The target is an FeS cluster biogenesis domain-containing protein from Dehalococcoidia bacterium DG_22, or possibly one domain of it.

Target sequence: MVTVTDRATQELRNMLAEASPEEGQTLRLVARAEGGFAVGLDQVRGDDKVVEAGGERVLVIASGLAETLEGAVIDVQETETGPKLTIS

The site spans a set of strands, a neighboring helix and several loops, and the binder is an antibody Fv.

Starting design: VH: QVQLQQSGAEVKKPGESLKISCEASGYNFTDYWIGWVRQMPGKGLEWMGIIDPKDSETRYSPPFQGQVTITADRSITTAYLEWSSLKASDTAMYYCARSDDEDYPTGFDPWGQGTLVTVSS VL: DIQMTQSPDSLAVSLGERATINCESSQTLTFVGMDDNFLAWYQQKPGQPPKLLISWGDIRLSGVPDRFSGSGSGTSFTLTISSLQAEDVAVYYCQQYFIYPLTFGQGTRLEIK

A model of the two together, with the target as the first chain:
Amino acid sequence: MVTVTDRATQELRNMLAEASPEEGQTLRLVARAEGGFAVGLDQVRGDDKVVEAGGERVLVIASGLAETLEGAVIDVQETETGPKLTIS
Amino acid sequence: QVQLQQSGAEVKKPGESLKISCEASGYNFTDYWIGWVRQMPGKGLEWMGIIDPKDSETRYSPPFQGQVTITADRSITTAYLEWSSLKASDTAMYYCARSDDEDYPTGFDPWGQGTLVTVSS
Amino acid sequence: DIQMTQSPDSLAVSLGERATINCESSQTLTFVGMDDNFLAWYQQKPGQPPKLLISWGDIRLSGVPDRFSGSGSGTSFTLTISSLQAEDVAVYYCQQYFIYPLTFGQGTRLEIK
């Protein structure tokens, strides 16, 4: 099970609100081919693992990626340029 | 080796149908999106659309919506681009390309070698 | 739709000199407060398919020479070749993948002066 901290959930909620998403859109965790992770705006897919905050969908993770991230924690680290999502 | 091998060049007449192929190898076909890009003679790159082979979810650029059909066959790890009725203005090079990242339509790497389609009377 | 506009349409640069290619998007390619840009750069040599050079605005792909770099954020992005080599003669494209439809810039032709 991938765990998302309360801090990360709040940051994801802020990002989604700023994006002004269309109906059915949310944030998706992207594993970059060259290493690291990013968050993109996307439609929810039927087999996604869904993260909710206060009954609202805030992040989806493709089922295959969620399996490879079993036991990982998604958190937020403050940096000079702002908050950055981390996975450990 | 991650490879996209496209079908050979085509010479067709207006009104004919055509289905060109993009066979993927060297990776798990359902983990990455496959896009199609048109390049008309002497022109730039135009994104036509993209398919997720995992469930055949498909998105089209508006000029191509209803003009072509993008499909995939997981059993032979192949994506297709199809016209029901070619026009002379369809004369172009057509590339397939794989998303660089898993499960998200990102920049494309690698690209197929291209399929030249010539439509003339 | 996000329009991508490159400048210049063409340029000629002497061997060993710096080449700079600009790309402007009609709207921001990142989330407010984040530094990941949904932008790629491609090189296309004559008779060849495009080759991905840079992803996410500034991440060089494995095997791409380190003279290539991407920079910029928001709506303004730059591809820089720090010391032009003969094999760098090509057309260069930027491409956004922030929202559908995915869109390319019109291309920039780079030649040896």

Numbering runs sequentially along each chain. Binder residues carry VH or VL, and unlabeled residues belong to the target. At the start, VL covers helix residues M15 and A19 and meets R32 and K84 on the strands, while VH reaches V30, G40 and the loop residue R45.

All structures and binding outcomes here are computed predictions, not measurements. Each variant is compared with the parent sequence, the best design up to that point.

## Variant 1: VL D36R + VL I59V

In the parent sequence, VL D36 forms a salt bridge with R32, and VL I59 rests against R32 and E34. If we introduce these mutations, we see much looser predicted binding, with no reliable placement on the target. An arginine facing R32 probably turns attraction into repulsion, though the smaller valine may contribute.

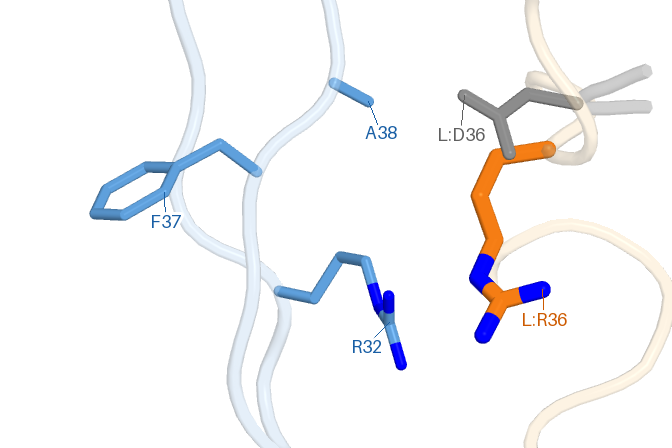
VL D36R near R32, F37 and A38, with the old side chain in gray, the new one in orange and target residues in blue. Here and below, any dashes link polar atoms that lie close in one sampled model; the text goes by what most predictions agree on, which may be fewer bonds.

## Variant 2: VL F38D + VL S62N

VL F38 lies over G40, while VL S62 has no consistent contact. This variant is predicted to bind far worse, and its position is uncertain. Glycine leaves the strand's backbone exposed, and a charged aspartate may cover it poorly compared with a flat ring.

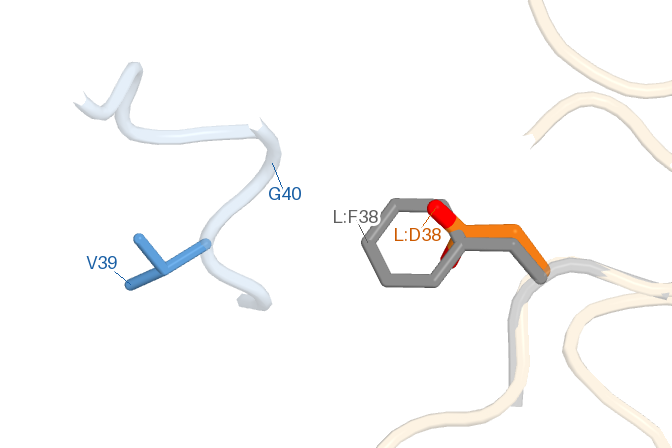
VL F38D beside V39 and G40, with the variant laid onto the parent's pose.

## Variant 3: VL F31I + VL S62I

VL F31 nestles among M15, A19, L27 and G40, and VL S62 makes no lasting contact. The computed outcome is a steep decline, without a dependable pose. Isoleucine is still hydrophobic, but may be too short to fill this space between helix and strands.

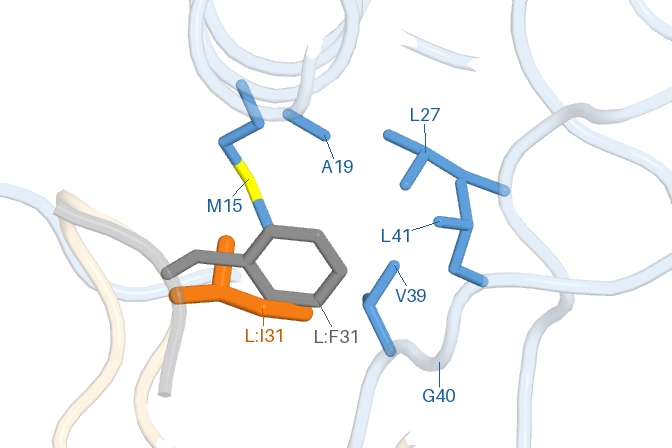
VL F31I among M15, A19, L27 and V39 to L41, with the variant laid onto the parent's pose.

## Variant 4: VH D52E + VL L61M

VH D52 pairs with the charge of R45, and VL L61 just grazes E34. The prediction for this pair: a probable wash. VH E52 touches R45 without the salt bridge, VL M61 leans on E34, and VH R59 gains a salt bridge with E22. Either the lost bridge is dispensable or the gains offset it.

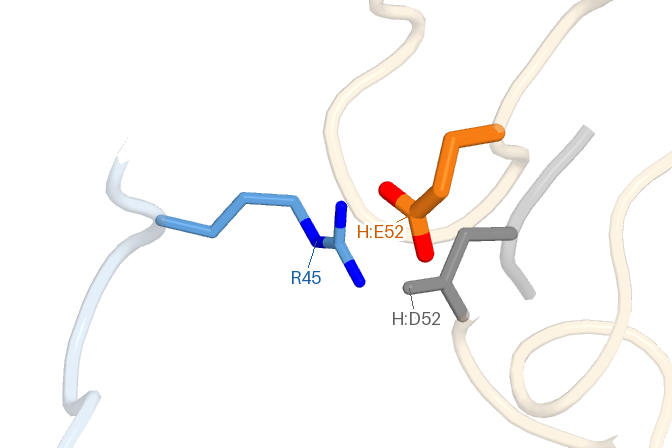
VH D52E next to R45.

## Variant 5: VH E57R + VH Y104H + VL I59N

VH E57 brushes R45, and VL I59 contacts R32 and E34. VH Y104 covers V30, G40 and L41, hydrogen bonding to the L41 backbone. With all three mutations, we see much looser modelled binding and no trustworthy pose. A positive charge near R45 and a smaller, more polar ring over V30 are both plausible causes.

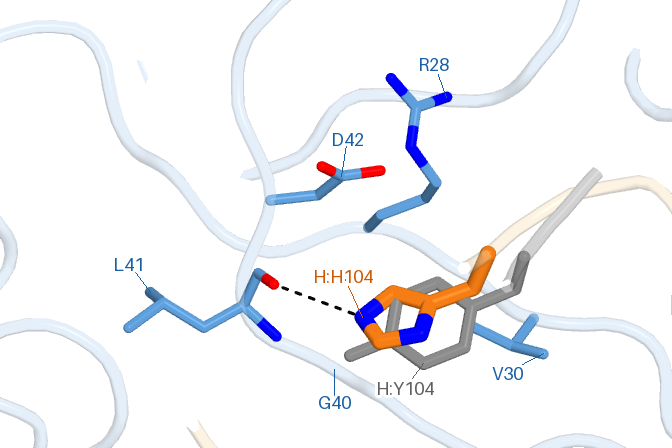
VH Y104H near R28, V30 and G40 to D42.

## Variant 6: VH D101M + VL W56Y

VH D101 touches R32 and hydrogen bonds to the A33 backbone, while VL W56 lies against R32 and A38. The variant is expected to bind far worse, and finds no convincing placement. Methionine cannot reproduce aspartate's hydrogen bonding, which may matter, but both mutations alter the surroundings of R32.

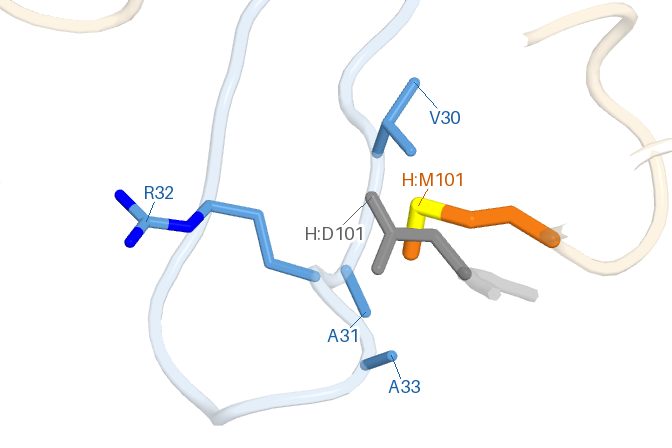
VH D101M alongside V30 to A33.

## Variant 7: VH Y104F + VL I59T

VH Y104 sits over V30 and G40 and bonds to the L41 backbone, and VL I59 presses on R32 and E34. The predicted outcome is an improvement, and this becomes the parent sequence.

VH F104 still covers V30 and G40, so the bond to L41 appears unnecessary. VL T59 keeps the E34 contact and adds a hydrogen bond to R32. A small hydroxyl side chain plausibly suits these charged neighbors, though neither mutation is tested alone.

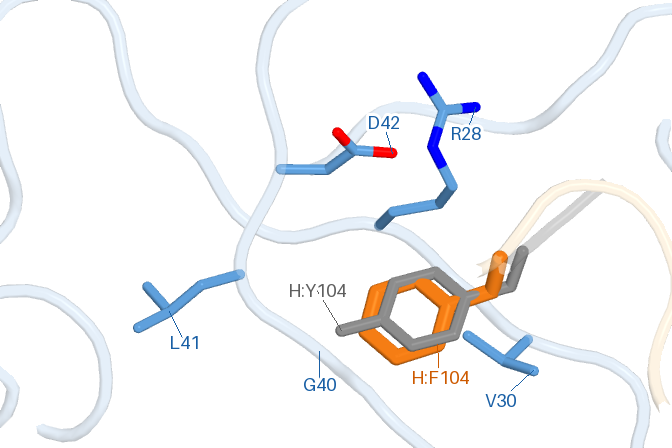
VH Y104F near R28, V30 and G40 to D42.

## Variant 8: VH D101K + VL F38I

VH D101 now touches V30 and R32, bonds to the A33 backbone and sits close to the like charge of E34. VL F38 covers G40. The modelled effect: probable severe impairment, with the pose unresolved. Lysine might complement E34, but it would also bring positive charge to R32 and forfeit the backbone bond. Losing the VL ring could hurt as well.

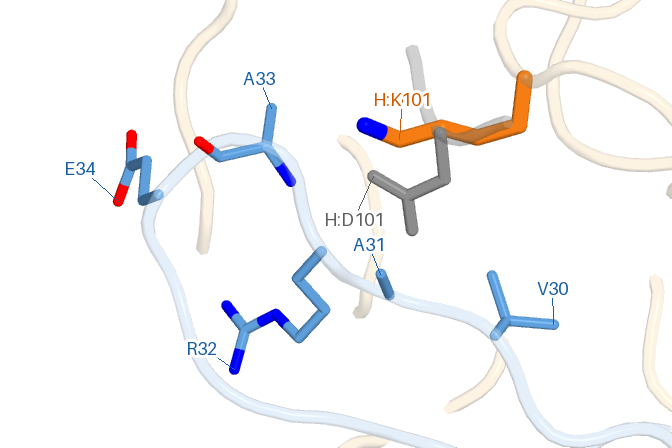
VH D101K alongside V30 to E34.

## Variant 9: VH D103E + VL T59K + VL L61F

VH D103 contacts A62, VL T59 bonds to R32 and touches E34, and VL L61 skims E34. If we make these swaps, predicted binding is much looser and no clear pose emerges. Lysine beside R32, in place of a hydrogen bond partner, is a reasonable suspect among the three.

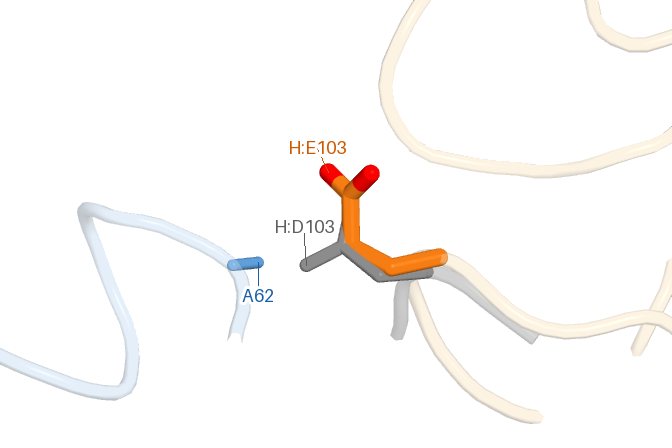
VH D103E beside A62.

## Variant 10: VH D52Q + VL W56Q

VH D52 makes a salt bridge with R45, and VL W56 rests on R32 and A38. This variant binds far worse in the prediction, with no secure placement. Variant 4 tolerated losing that bridge, so suspicion leans toward removing the broad aromatic surface against R32.

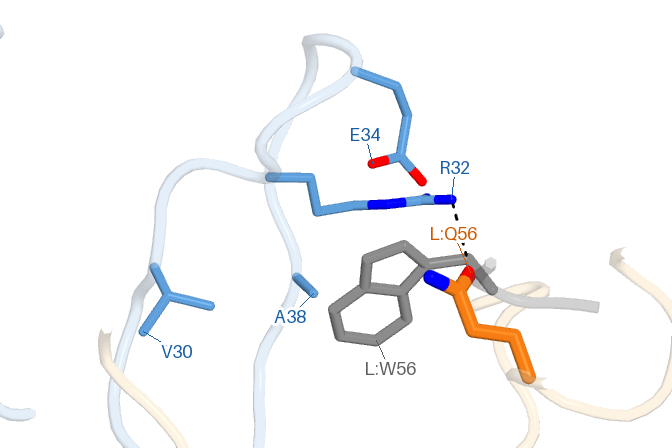
VL W56Q near V30, R32, E34 and A38.

## Variant 11: VH F104L + VL M34L

VH F104 covers V30 and G40, and VL M34 touches M15. The computed result is a large decline. VH L104 keeps those neighbors and adds R28 and D42, VL L34 still meets M15, and VH D103 loses A62. The contacts do not clearly explain the drop, though leucine may fit this flat surface less well than a ring.

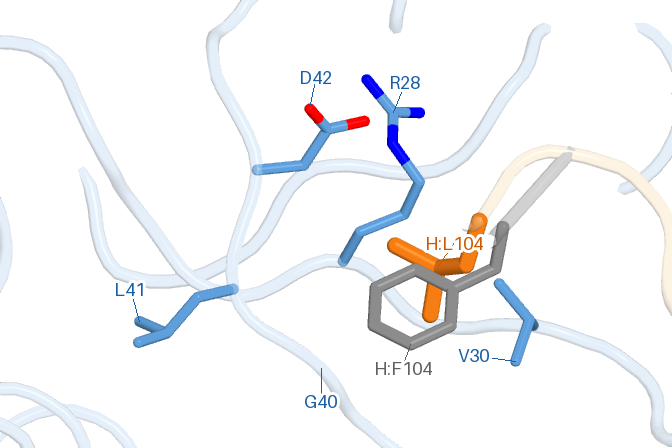
VH F104L near R28, V30 and G40 to D42.

## Variant 12: VH F104V + VL S55H

VH F104 lies across V30 and G40, and the framework residue VL S55 hydrogen bonds to E34. The forecast: probable major impairment. VL H55 keeps that bond, but VH V104 touches R28 and V30 and leaves G40. Other contacts shift too, with the first VL binding loop picking up V39. Valine is probably too small to span the patch.

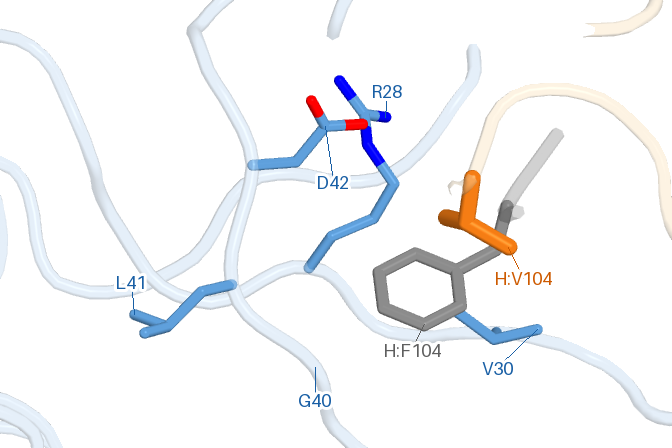
VH F104V near R28, V30 and G40 to D42.

## Variant 13: VH D103Y + VL F98Y

VH D103 touches A62, and VL F98 has no stable contact. If we put tyrosine at both, we see tighter predicted binding, and both carry forward. VH Y103 extends from A62 to G64 and L65, while VL Y98 still makes no regular contact. A ring covering this largely nonpolar helix start is the likelier explanation.

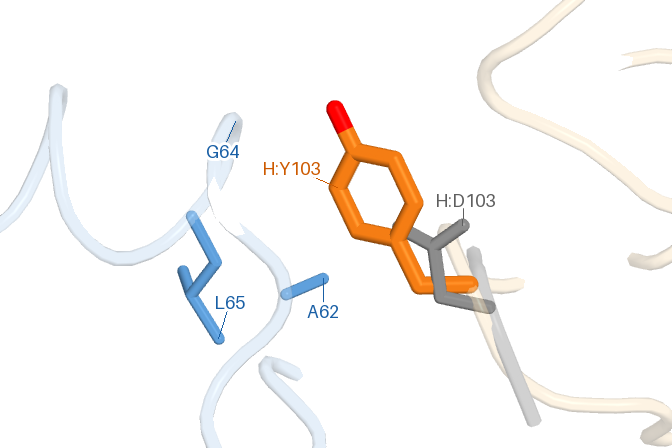
VH D103Y against A62, G64 and L65.

## Variant 14: VH D52F + VH D100Y

VH D52 lies against R45 in a salt bridge, and VH D100 sits near the like charge of E34. The variant is predicted to bind better and becomes the parent sequence.

VH Y100 rests on A33 and E34 and hydrogen bonds to E34, plausibly replacing repulsion with attraction. VH F52 lies against R45, a pairing that often suits arginine, while VH E57 picks up a salt bridge to it. VH R59 also pairs with E22.

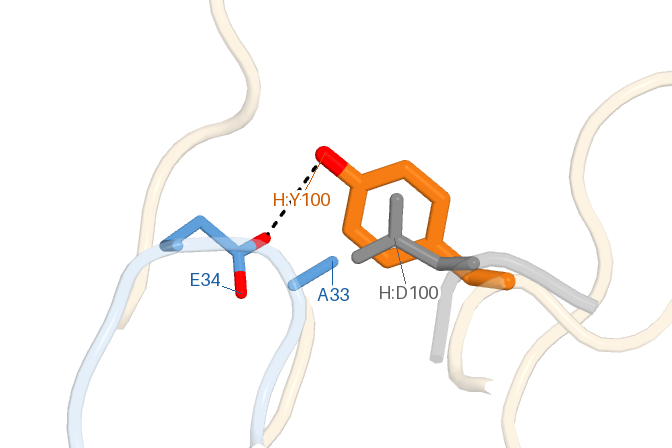
VH D100Y beside A33 and E34.

## Variant 15: VH F52I + VH Y100W

VH F52 contacts R45, and VH Y100 touches A33 and bonds to E34. The modelled outcome is a sharp decline. VH I52 hardly reaches R45. VH W100 moves to R32 and A33, bonding to the A31 backbone instead of E34. VH D101 loses its bond to A33, and VH R59 leaves E22 for the like-charged R45. The bulkier ring may displace its loop, but either mutation could be responsible.

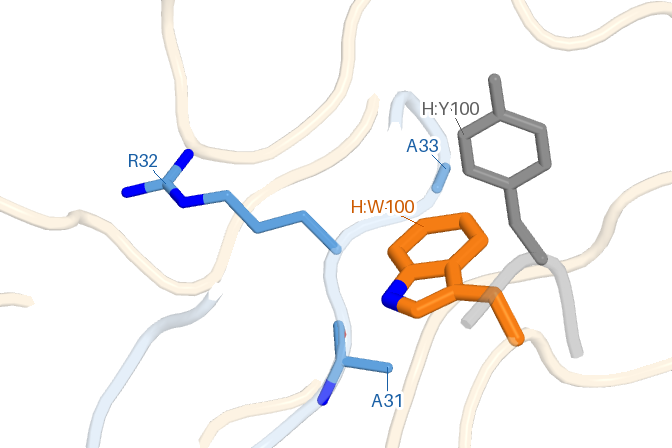
VH Y100W near A31, R32 and A33, with the old binder laid onto the new pose.

## Variant 16: VH N28T + VL G33N + VL F38H

VH N28 has no persistent contact, VL G33 lightly brushes P83 and K84, and VL F38 covers G40. The prediction: probable improvement, so all three join the parent sequence.

VL N33 touches M15, hydrogen bonds to E11 and the P83 backbone, and pairs backbone to backbone with L85. VL H38 bonds to the V39 backbone, offering both a ring and a polar group, a combination that aspartate and isoleucine lack. VL V32 gains a backbone bond to K84, and VH T28 stays out of contact. These bonds to exposed strands seem to outweigh the loss of the salt bridge between VL D36 and R32.

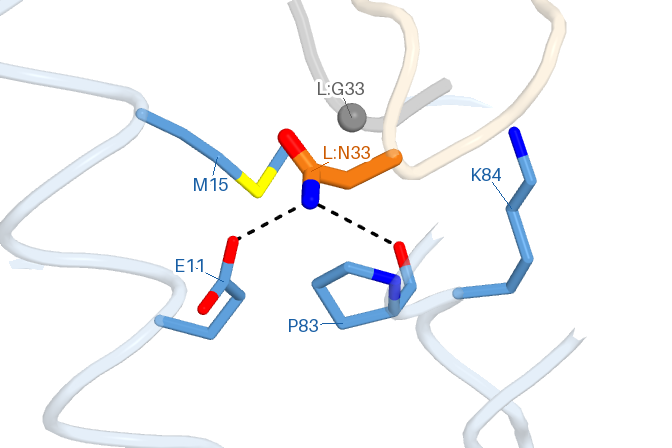
VL G33N among E11, M15, P83 and K84.

## Variant 17: VL V32Y + VL N33E

VL V32 bonds to K84 through its backbone, and VL N33 links E11, P83 and L85. With both replaced, we see steady predicted binding, and the parent sequence stays. VL E33 loses the bonds to E11 and P83 and approaches the acidic E11 and E18. The backbone bonds to K84 and L85 survive, suggesting that they matter more than these side chains.

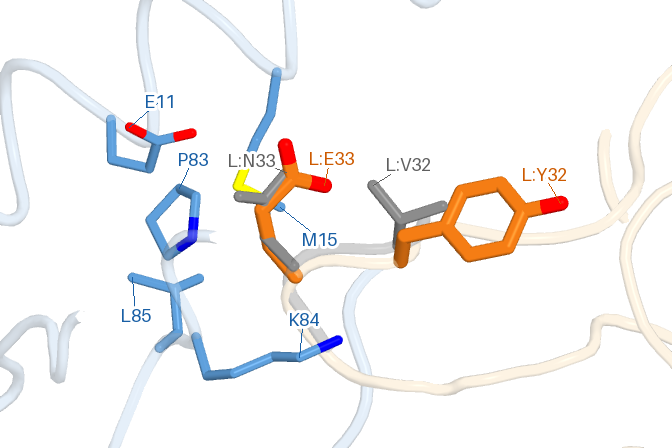
VL N33E + VL V32Y near E11, M15 and P83 to L85.

## Variant 18: VH K54R + VH D55Q + VL W56Y

VH K54 and VH D55 form salt bridges with D47 and R45 respectively, and VL W56 contacts R32 and A38. The variant is expected to bind about as well and is not kept. Both bridges disappear, while VL Y56 retains the tryptophan's contacts. Tyrosine seems adequate here, which points toward VH D101M in variant 6, although that parent differed.

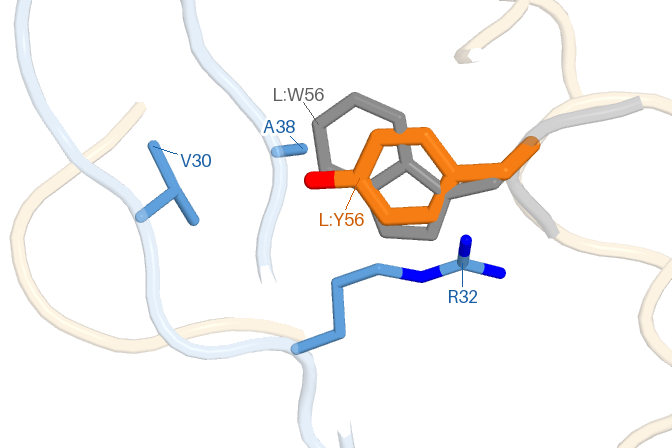
VL W56Y near V30, R32 and A38.

## What the predictions favor

The best design is variant 16, predicted to bind far better than the start, with a confidently modelled interface. It carries VH N28T + D52F + D100Y + D103Y + Y104F and VL G33N + F38H + I59T + F98Y.

Final design: VH: QVQLQQSGAEVKKPGESLKISCEASGYTFTDYWIGWVRQMPGKGLEWMGIIFPKDSETRYSPPFQGQVTITADRSITTAYLEWSSLKASDTAMYYCARSYDEYFPTGFDPWGQGTLVTVSS VL: DIQMTQSPDSLAVSLGERATINCESSQTLTFVNMDDNHLAWYQQKPGQPPKLLISWGDTRLSGVPDRFSGSGSGTSFTLTISSLQAEDVAVYYCQQYYIYPLTFGQGTRLEIK

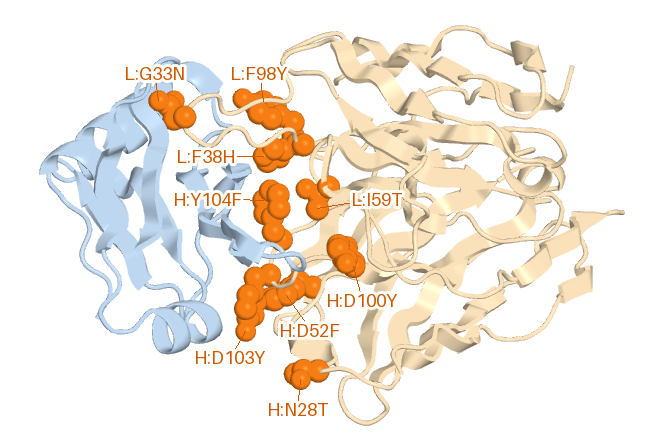
The final complex, with the target in pale blue, the binder in pale orange and side chains that differ from the start as orange spheres.

Because mutations came in groups, these preferences are inferences. The predictions favor aromatic rings at VH 104 over V30 and G40, VL 31 against M15, A19 and L27, and VL 56 against R32 and A38. They also favor tyrosine at VH 100 by E34 and VH 103 by A62, and phenylalanine at VH 52 by R45.

Hydrogen bonds appear to anchor the rest: VH D101 to the A33 backbone, VL H38 to the V39 backbone, VL T59 to R32, and the backbone of VL 32 and 33 to K84 and L85. Individual salt bridges look more negotiable.

The changes to avoid are adding positive charge near R32 or R45, replacing VH D101, and trading the interface rings for aliphatic or small polar side chains.